# A nanobody against a Thermonema DUF1573 protein

The target is a DUF1573 domain-containing protein from Thermonema.

Target sequence: MYKKAFFLFFTLLAGVMFAQAQSEKVESALKFEKTEHNFGEIPQNVPAVHEFKFENKGKRPIQITDVKTSCGCTTPFYTKEPVAPKKSGVVKVSYNAAQMGAFTKTITVTTSEGATIYLTIRGTVVANKQ

Starting nanobody, numbered sequentially along the chain: QVQLVESGGGLVQAGGSLRLACIASGRTPAILVMAWFRQAPGKEREFVAAINDFFEKTYYGESVKGRFTISRDNAKNTVYLQMNRLKPEDTAVYFCAATGNPNANVRRPESYPFWGQGTQVTVSS

Co-folded model of the target and the binder:
């Protein structure tokens, strides 16, 4: 009897810890004008570039600590310096357009707040005609 | 396609200054890197300076560092080369080059699919 009660108690504690971890999110005070960009139809092997602009709407300086892309086909660049309140910065991406067809690529931005921001580029690579 | 036209070359005395301009025209996706190369008679083409607008970086050849400044006016698709304290050794044809590849090795001529005709710079002693 007591061994079954111990296992039930342990599983309840594990469930509470898991649910608590799942609900914890750090919201960023970096506000992007838009988080998605559609290039539409773009020619193969012609790099396509977009700039995601943001403002620090917070009360403390915020630094982008990392930017990762979902493949090597996407080259990122971003404001390295801490961005003061009410100041702006950028996350730029260049898509090499080497693979034909429709694409959707995610850019993952990590901040000094411990927050994560997701940006998206999409479009369709078509034949490069004369 | 992309056309690059250089201007601002000429004859100048040693110690003087010149400002070269290169205007990019035509329908092009993005030109992210613009560069200057030079070639003196009987010599190989030498890297002078580049500006990578995507990574926001400028690059200089060792022989011109501190004397030359590259800049870009994106509103006019124009790159400039301010050349100060010119020496006779700076005498060459100066070529503008461009690429849309942000990962190009800026110092290599092979990185650039687009080239201007060149402009002569002559520095007298």
């Amino acid at each position: 009897m007591y061994k079954k009660a111990f296992f039930l108690f342990f599983t309840l504690l594990a469930g509470v810890m898991f649910a608590q971890a799942q609900s914890e999110k750090v919201e960023s005070a970096l506000k992007f004008e838009k988080t998605e960009h559609n290039f539409g139809e773009i020619p193969q092997n012609v790099p396509a570039v977009h700039e995601f602009k943001f403002e620090n709407k917070g009360k403390r300086p915020i630094q982008i600590t990392d930017v990762k892309t979902s493949c090597g086909c996407t080259t990122p660049f971003y404001t390295k310096e801490p961005v003061a309140p009410k100041k702006s910065g950028v996350v730029k991406v260049s898509y090499n357009a080497a693979q034909m067809g429709a694409f959707t690529k995610t850019i993952t931005v990590t901040t000094s707040e411990g927050a994560t921001i997701y940006l998206t580029i999409r479009g369709t690579v078509v034949a490069n005609k004369q | 396609q992309v056309q690059l036209v250089e201007s601002g070359g000429g004859l100048v005395q040693a110690g003087g200054s010149l400002r070269l301009a290169c205007i990019a025209s035509g329908r092009t996706p993005a030109i992210l890197v613009m560069a200057w190369f030079r070639q003196a008679p009987g010599k190989e083409r030498e890297f002078v300076a580049a500006i990578n607008d995507f990574f926001e970086k400028t690059y200089y050849g060792e022989s011109v560092k501190g004397r030359f400044t590259i800049s870009r006016d994106n509103a006019k698709n124009t790159v400039y080369l301010q050349m100060n304290r010119l020496k006779p050794e700076d005498t060459a044809v100066y070529f503008c080059a461009a690429t849309g590849n942000p990962n190009a090795n800026v110092r290599r001529p092979e990185s650039y699919p687009f080239w201007g005709q060149g402009t002569q710079v002559t520095v007298s002693s």

All structures and binding changes here are computed predictions, not measurements.

## CDR3 and the other binding loops

Which binds more tightly, the Y112F mutant or the baseline (the best design so far, here the starting nanobody)?

Prediction: Neither; they look equivalent. Binder position 112, in CDR3, makes no lasting target contact with or without its hydroxyl. The baseline stays.

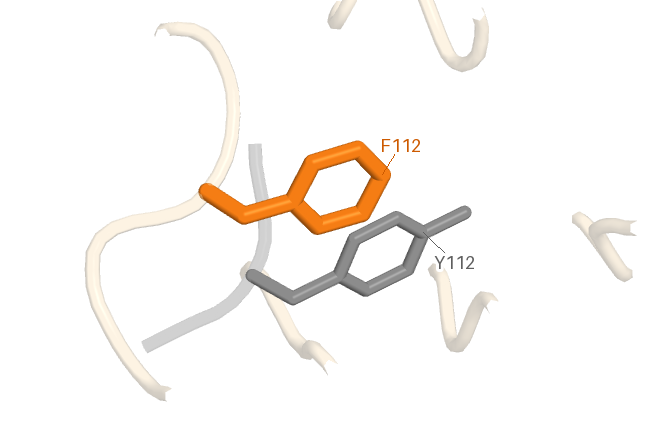
Y112F has no target residue near enough to draw; close-ups show old side chains gray, new ones orange and target residues blue. In every panel, a dashed line is a polar contact in that particular model; the discussion ignores those that don't recur across predictions.

What is the net effect of D53I+F54L+P102Y on binding?

Prediction: A loss, with no reliable bound structure. In the baseline's CDR2, F54 lies against target V49, T75, P76, F77, K92, V93 and S94, and both D53 and F54 make backbone hydrogen bonds to K92. In CDR3, P102 only grazes target S94. Leucine may fill the space of F54 poorly, but any of these swaps could contribute.

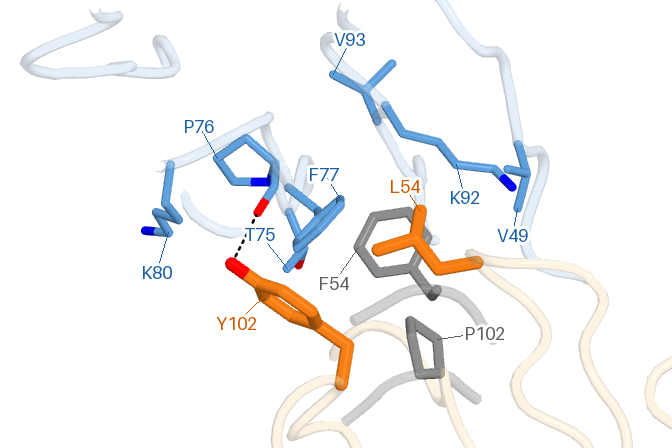
F54L and P102Y, with target V49, T75, F77 and K92 among the residues drawn.

If the binder carried P29T+F55Y+E110S, would binding strengthen?

Prediction: No, it would stay about the same. In CDR1, P29 rests on target V46, whereas T29 just brushes P47. In CDR2, tyrosine at 55 keeps the contact with target F77 but loses T75. Binder position 110 makes no steady contact either way. The lost contacts show no net cost, and the baseline stays.

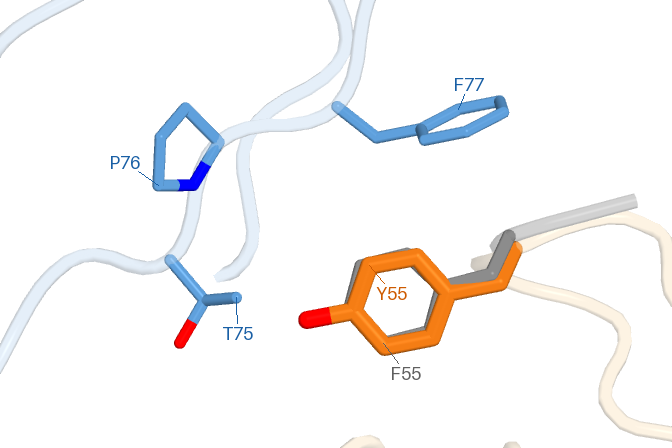
F55Y beside target T75, P76 and F77.

Which binds more tightly, the P102V mutant or the baseline?

Prediction: The mutant, by a wide margin. Where proline only grazed target S94, valine sits against both T75 and S94. Its branched, nonpolar side chain probably fits well beside these small strand residues, and removing proline may also let CDR3 settle. This lone swap earns the credit and enters the baseline.

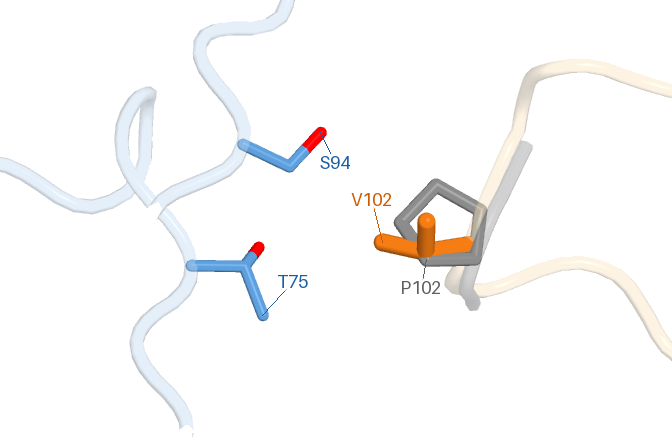
P102V beside target T75 and S94.

What does P29R+N101R+V102I do to binding overall?

Prediction: It weakens it. R29 trades the contact with target V46 for a light touch on P47, while R101 loses the asparagine's faint contact with P47. I102 keeps target T75 but not S94, and binder N103 loses its hydrogen bond to T75. The larger side chains may displace CDR3, though their effects cannot be separated.

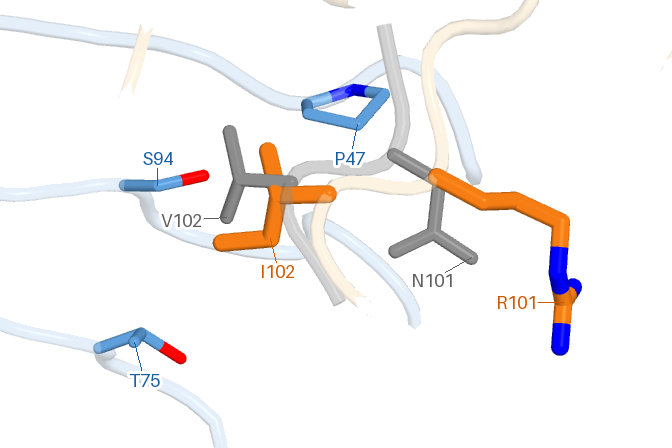
V102I and N101R with target P47, T75 and S94.

## CDR2 and the target's strands

Would P29E+L32I+F54L make binding stronger?

Prediction: No, it would weaken sharply, and no dependable pose emerges. The swaps alter the CDR1 residues resting on target V46 and V49, and remove the ring at binder position 54. Leucine is hydrophobic too, but probably cannot replace that broad, flat surface.

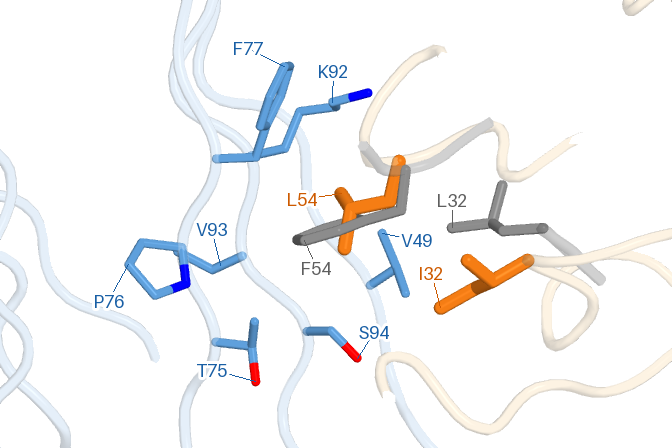
F54L and L32I laid onto the baseline pose, near target V49, F77 and K92.

Between F54L+F55A+G100I and the baseline, which holds the target more tightly?

Prediction: The baseline, by far; the mutant cannot be placed with confidence. Both CDR2 rings are gone, including F55, which lay on target T75 and F77. Isoleucine also adds bulk in CDR3, where G100 skimmed target P47. Lost aromatic packing is a plausible cause.

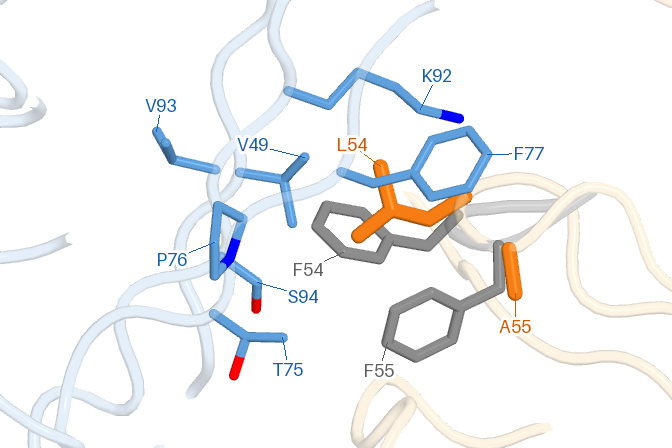
F54L and F55A laid onto the baseline pose, near target T75, P76 and F77.

What is the net effect of L32W+F54Q+N103Q?

Prediction: A large loss of binding, with no trustworthy pose. Tryptophan may crowd target V49, where L32 sat. Glutamine at 54 brings a polar group to a largely nonpolar patch, and at 103 it lengthens the side chain that hydrogen-bonded to target T75. Each could matter.

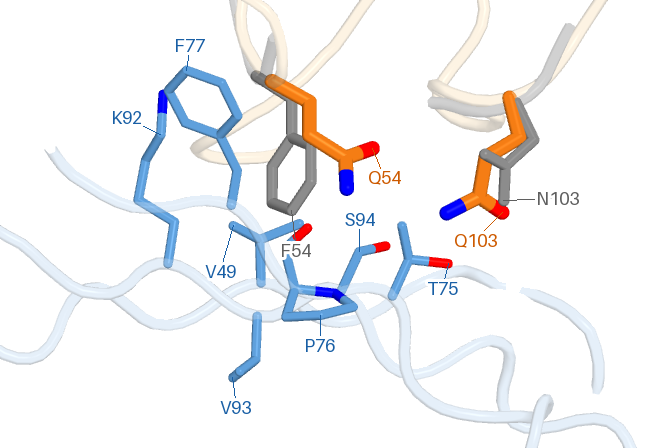
F54Q and N103Q laid onto the baseline pose, near target V49, T75 and F77.

If the binder carried P29V+F54D+N103T, would it bind more strongly?

Prediction: No, much more weakly, and its placement is uncertain. The swaps change the binder residues meeting target V46, the strand patch and T75. Although target K92 offers a positive charge nearby, a short, charged aspartate is probably a poor substitute for a ring lying against valines and a phenylalanine.

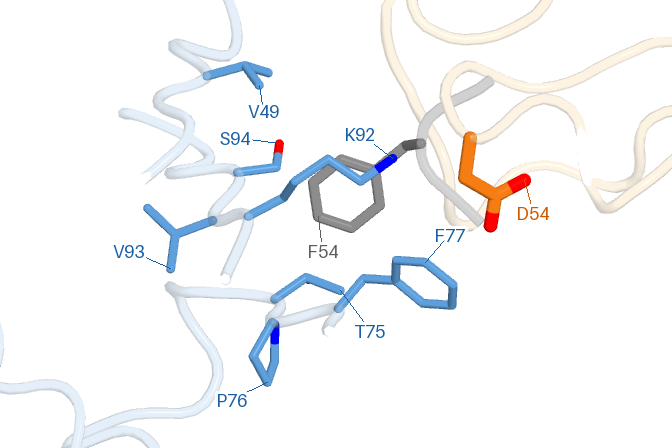
F54D laid onto the baseline pose, near target V49, F77, K92 and V93.

## CDR1 and the target's loops

Compare R27Q+P29K+Y112F with the baseline: which binds more tightly?

Prediction: The mutant. R27 had no steady contact, but Q27 lies on target V46 and hydrogen-bonds to N128, a suitable partner for its amide. K29 gives up V46 and brushes P47, while F112 stays off the target. Binder L32 gains target P47, and D53 loses its backbone hydrogen bond to K92.

Since Y112F alone made no difference, the CDR1 swaps are the likelier source of the gain. All three join the baseline.

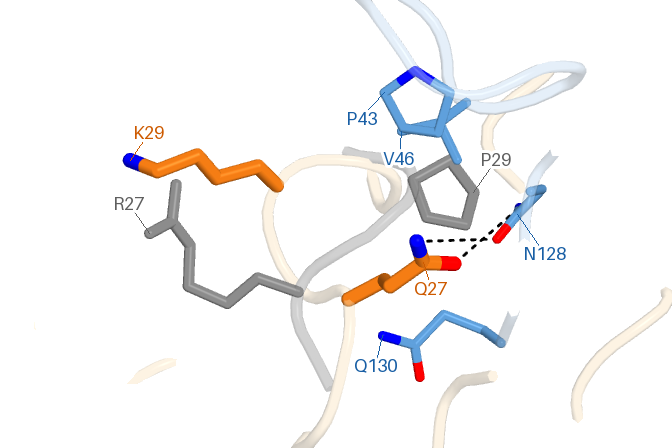
R27Q and P29K, with the old binder laid onto the new pose, near target P43, V46, N128 and Q130.

How does M34T+D53E+T99G change binding overall?

Prediction: It improves it. Binder positions 34 in CDR1 and 99 in CDR3 make no steady target contact before or after, and E53 grazes target K92 just as D53 did. The contacts do not explain the gain. All three swaps are carried forward.

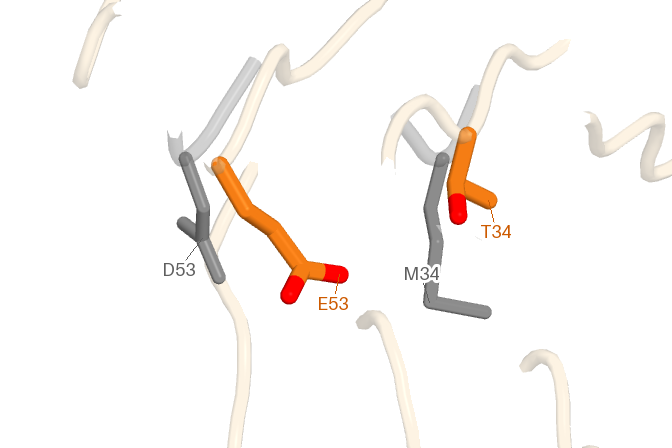
D53E and M34T, with no target residue near enough to draw.

## The aromatic patch and its rim

Would F54Q+F55H+G100S strengthen binding?

Prediction: No, it would weaken greatly, leaving no reliable pose. Both phenylalanines on the patch around target T75 and F77 become more polar, and serine adds a side chain near target P47. Histidine keeps a ring at 55, but the pair probably loses too much hydrophobic surface.

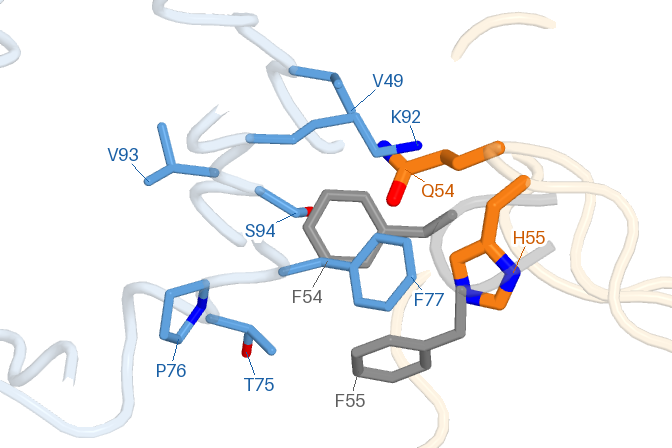
F54Q and F55H laid onto the baseline pose, near target V49, T75 and F77.

Which is the tighter binder, L32Y or the baseline?

Prediction: The baseline, by a large margin. Leucine lies against target P47 and V49, whereas tyrosine keeps only V49. Binder Q27 also loses its contact with target V46 and its hydrogen bond to N128. This single swap suggests that a bulky ring here pushes CDR1 out of position.

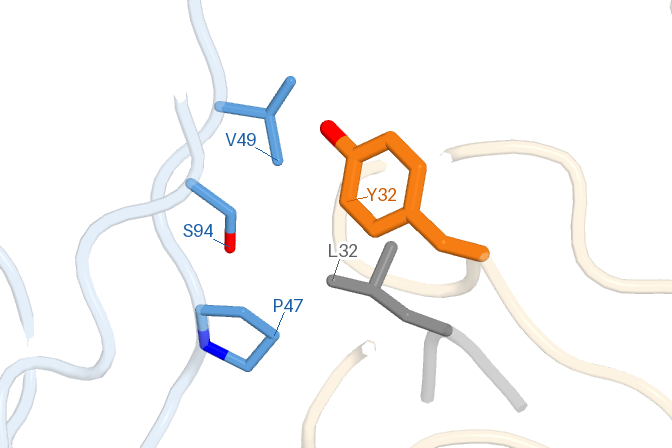
L32Y beside target P47, V49 and S94.

What is the net effect of A30V+F54W+G100H?

Prediction: A large drop in binding, without a dependable pose. Each swap adds bulk: at A30, which rests on target V46, at F54 on the strands, and at G100 near target P47. Tryptophan is aromatic, so the site may need the size and shape of phenylalanine, though the other swaps could be responsible.

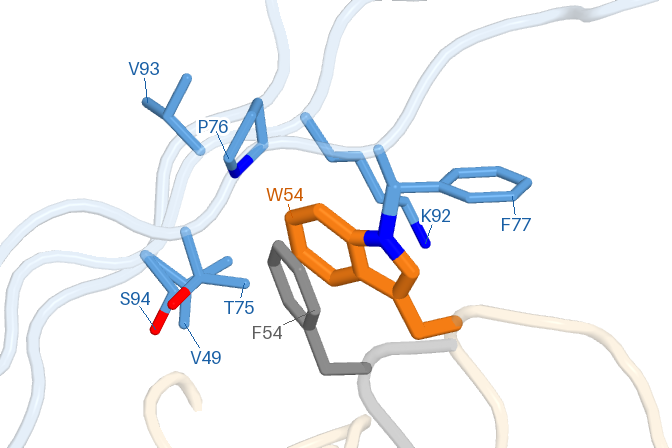
F54W near target V49, T75, F77 and K92.

If the binder carried Q27L+A30F+L32G, would binding strengthen?

Prediction: No, it would weaken. L27 keeps target V46, but cannot make the side-chain hydrogen bond to N128 and loses the contact that Q27 has with Q130 in this baseline. F30 reaches target P47 as well as V46, while G32 loses V49 and only skims P47.

The binder shifts, bringing its I31, N103 and P113 against target V49, T75 and N45, respectively, and breaking the salt bridge from binder E56 to target K92. The new packing apparently does not repay these losses.

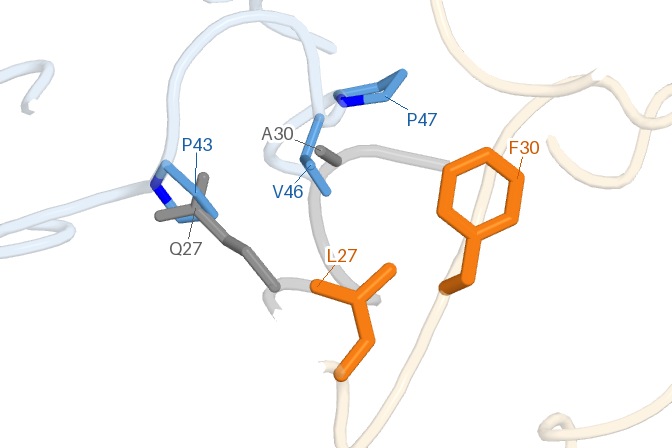
Q27L and A30F, with the old binder laid onto the new pose, near target P43, V46 and P47.

Compare Q27R+K29T+F55Y with the baseline: which binds more tightly?

Prediction: The baseline. R27 keeps target V46 and the hydrogen bond to N128, exchanging Q130 for P43. T29 brushes target V46 and P47 as lysine did, and Y55 still lies on T75 and F77. Such similar contacts leave the loss unexplained, but show that the N128 bond is not unique to glutamine.

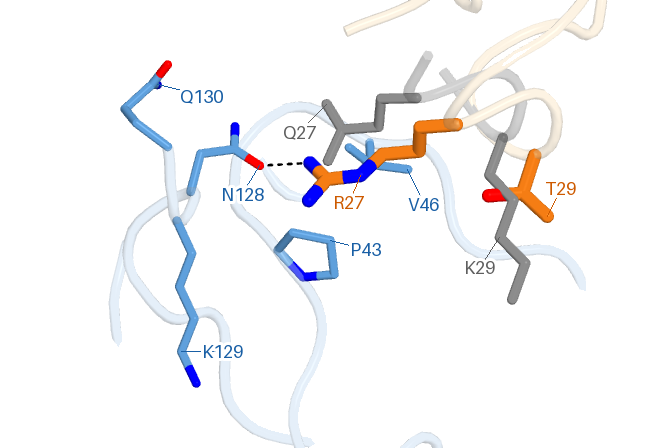
Q27R and K29T near target P43, V46, N128 and Q130.

## What this target wants

The best design carries R27Q+P29K+M34T+D53E+T99G+P102V+Y112F. It is predicted to bind far better than the starting nanobody, with a confidently modelled interface.

Final sequence: QVQLVESGGGLVQAGGSLRLACIASGQTKAILVTAWFRQAPGKEREFVAAINEFFEKTYYGESVKGRFTISRDNAKNTVYLQMNRLKPEDTAVYFCAAGGNVNANVRRPESFPFWGQGTQVTVSS

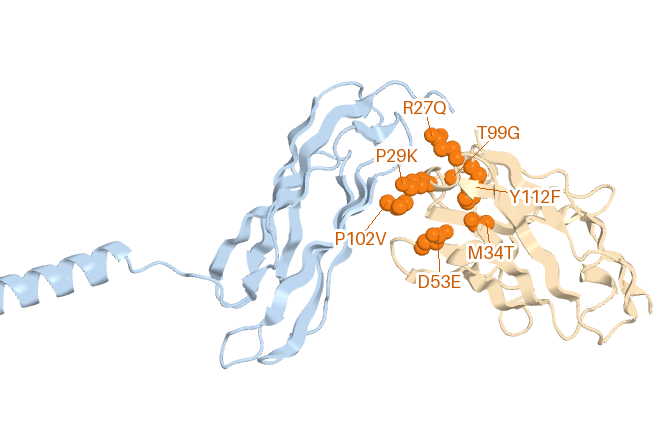
The final complex, with the target pale blue, the binder pale orange and side chains that differ from the start as orange spheres.

The predictions favor phenylalanine at binder position 54, lying across target V49, T75 to F77 and K92 to S94, with a backbone hydrogen bond to K92. Every mutant replacing it fares worse, although each also carries other swaps. Beside it, they favor an aromatic residue at 55 on target T75 and F77, with tyrosine tolerated in one combination. Binder E56, never varied, rests on F77 and forms a salt bridge with K92.

In CDR3, the best-supported choice is a compact valine at 102 against target T75, next to N103, which hydrogen-bonds to the same residue. In CDR1, the predictions favor leucine at 32 on target P47 and V49, a small alanine at 30 on V46, and glutamine at 27 reaching V46, N128 and Q130.

They argue against a bulky ring at binder position 32 and against replacing F54 with leucine, tryptophan or a polar or charged residue. Enlarging G100 also looks risky, though it is only tried alongside changes to F54.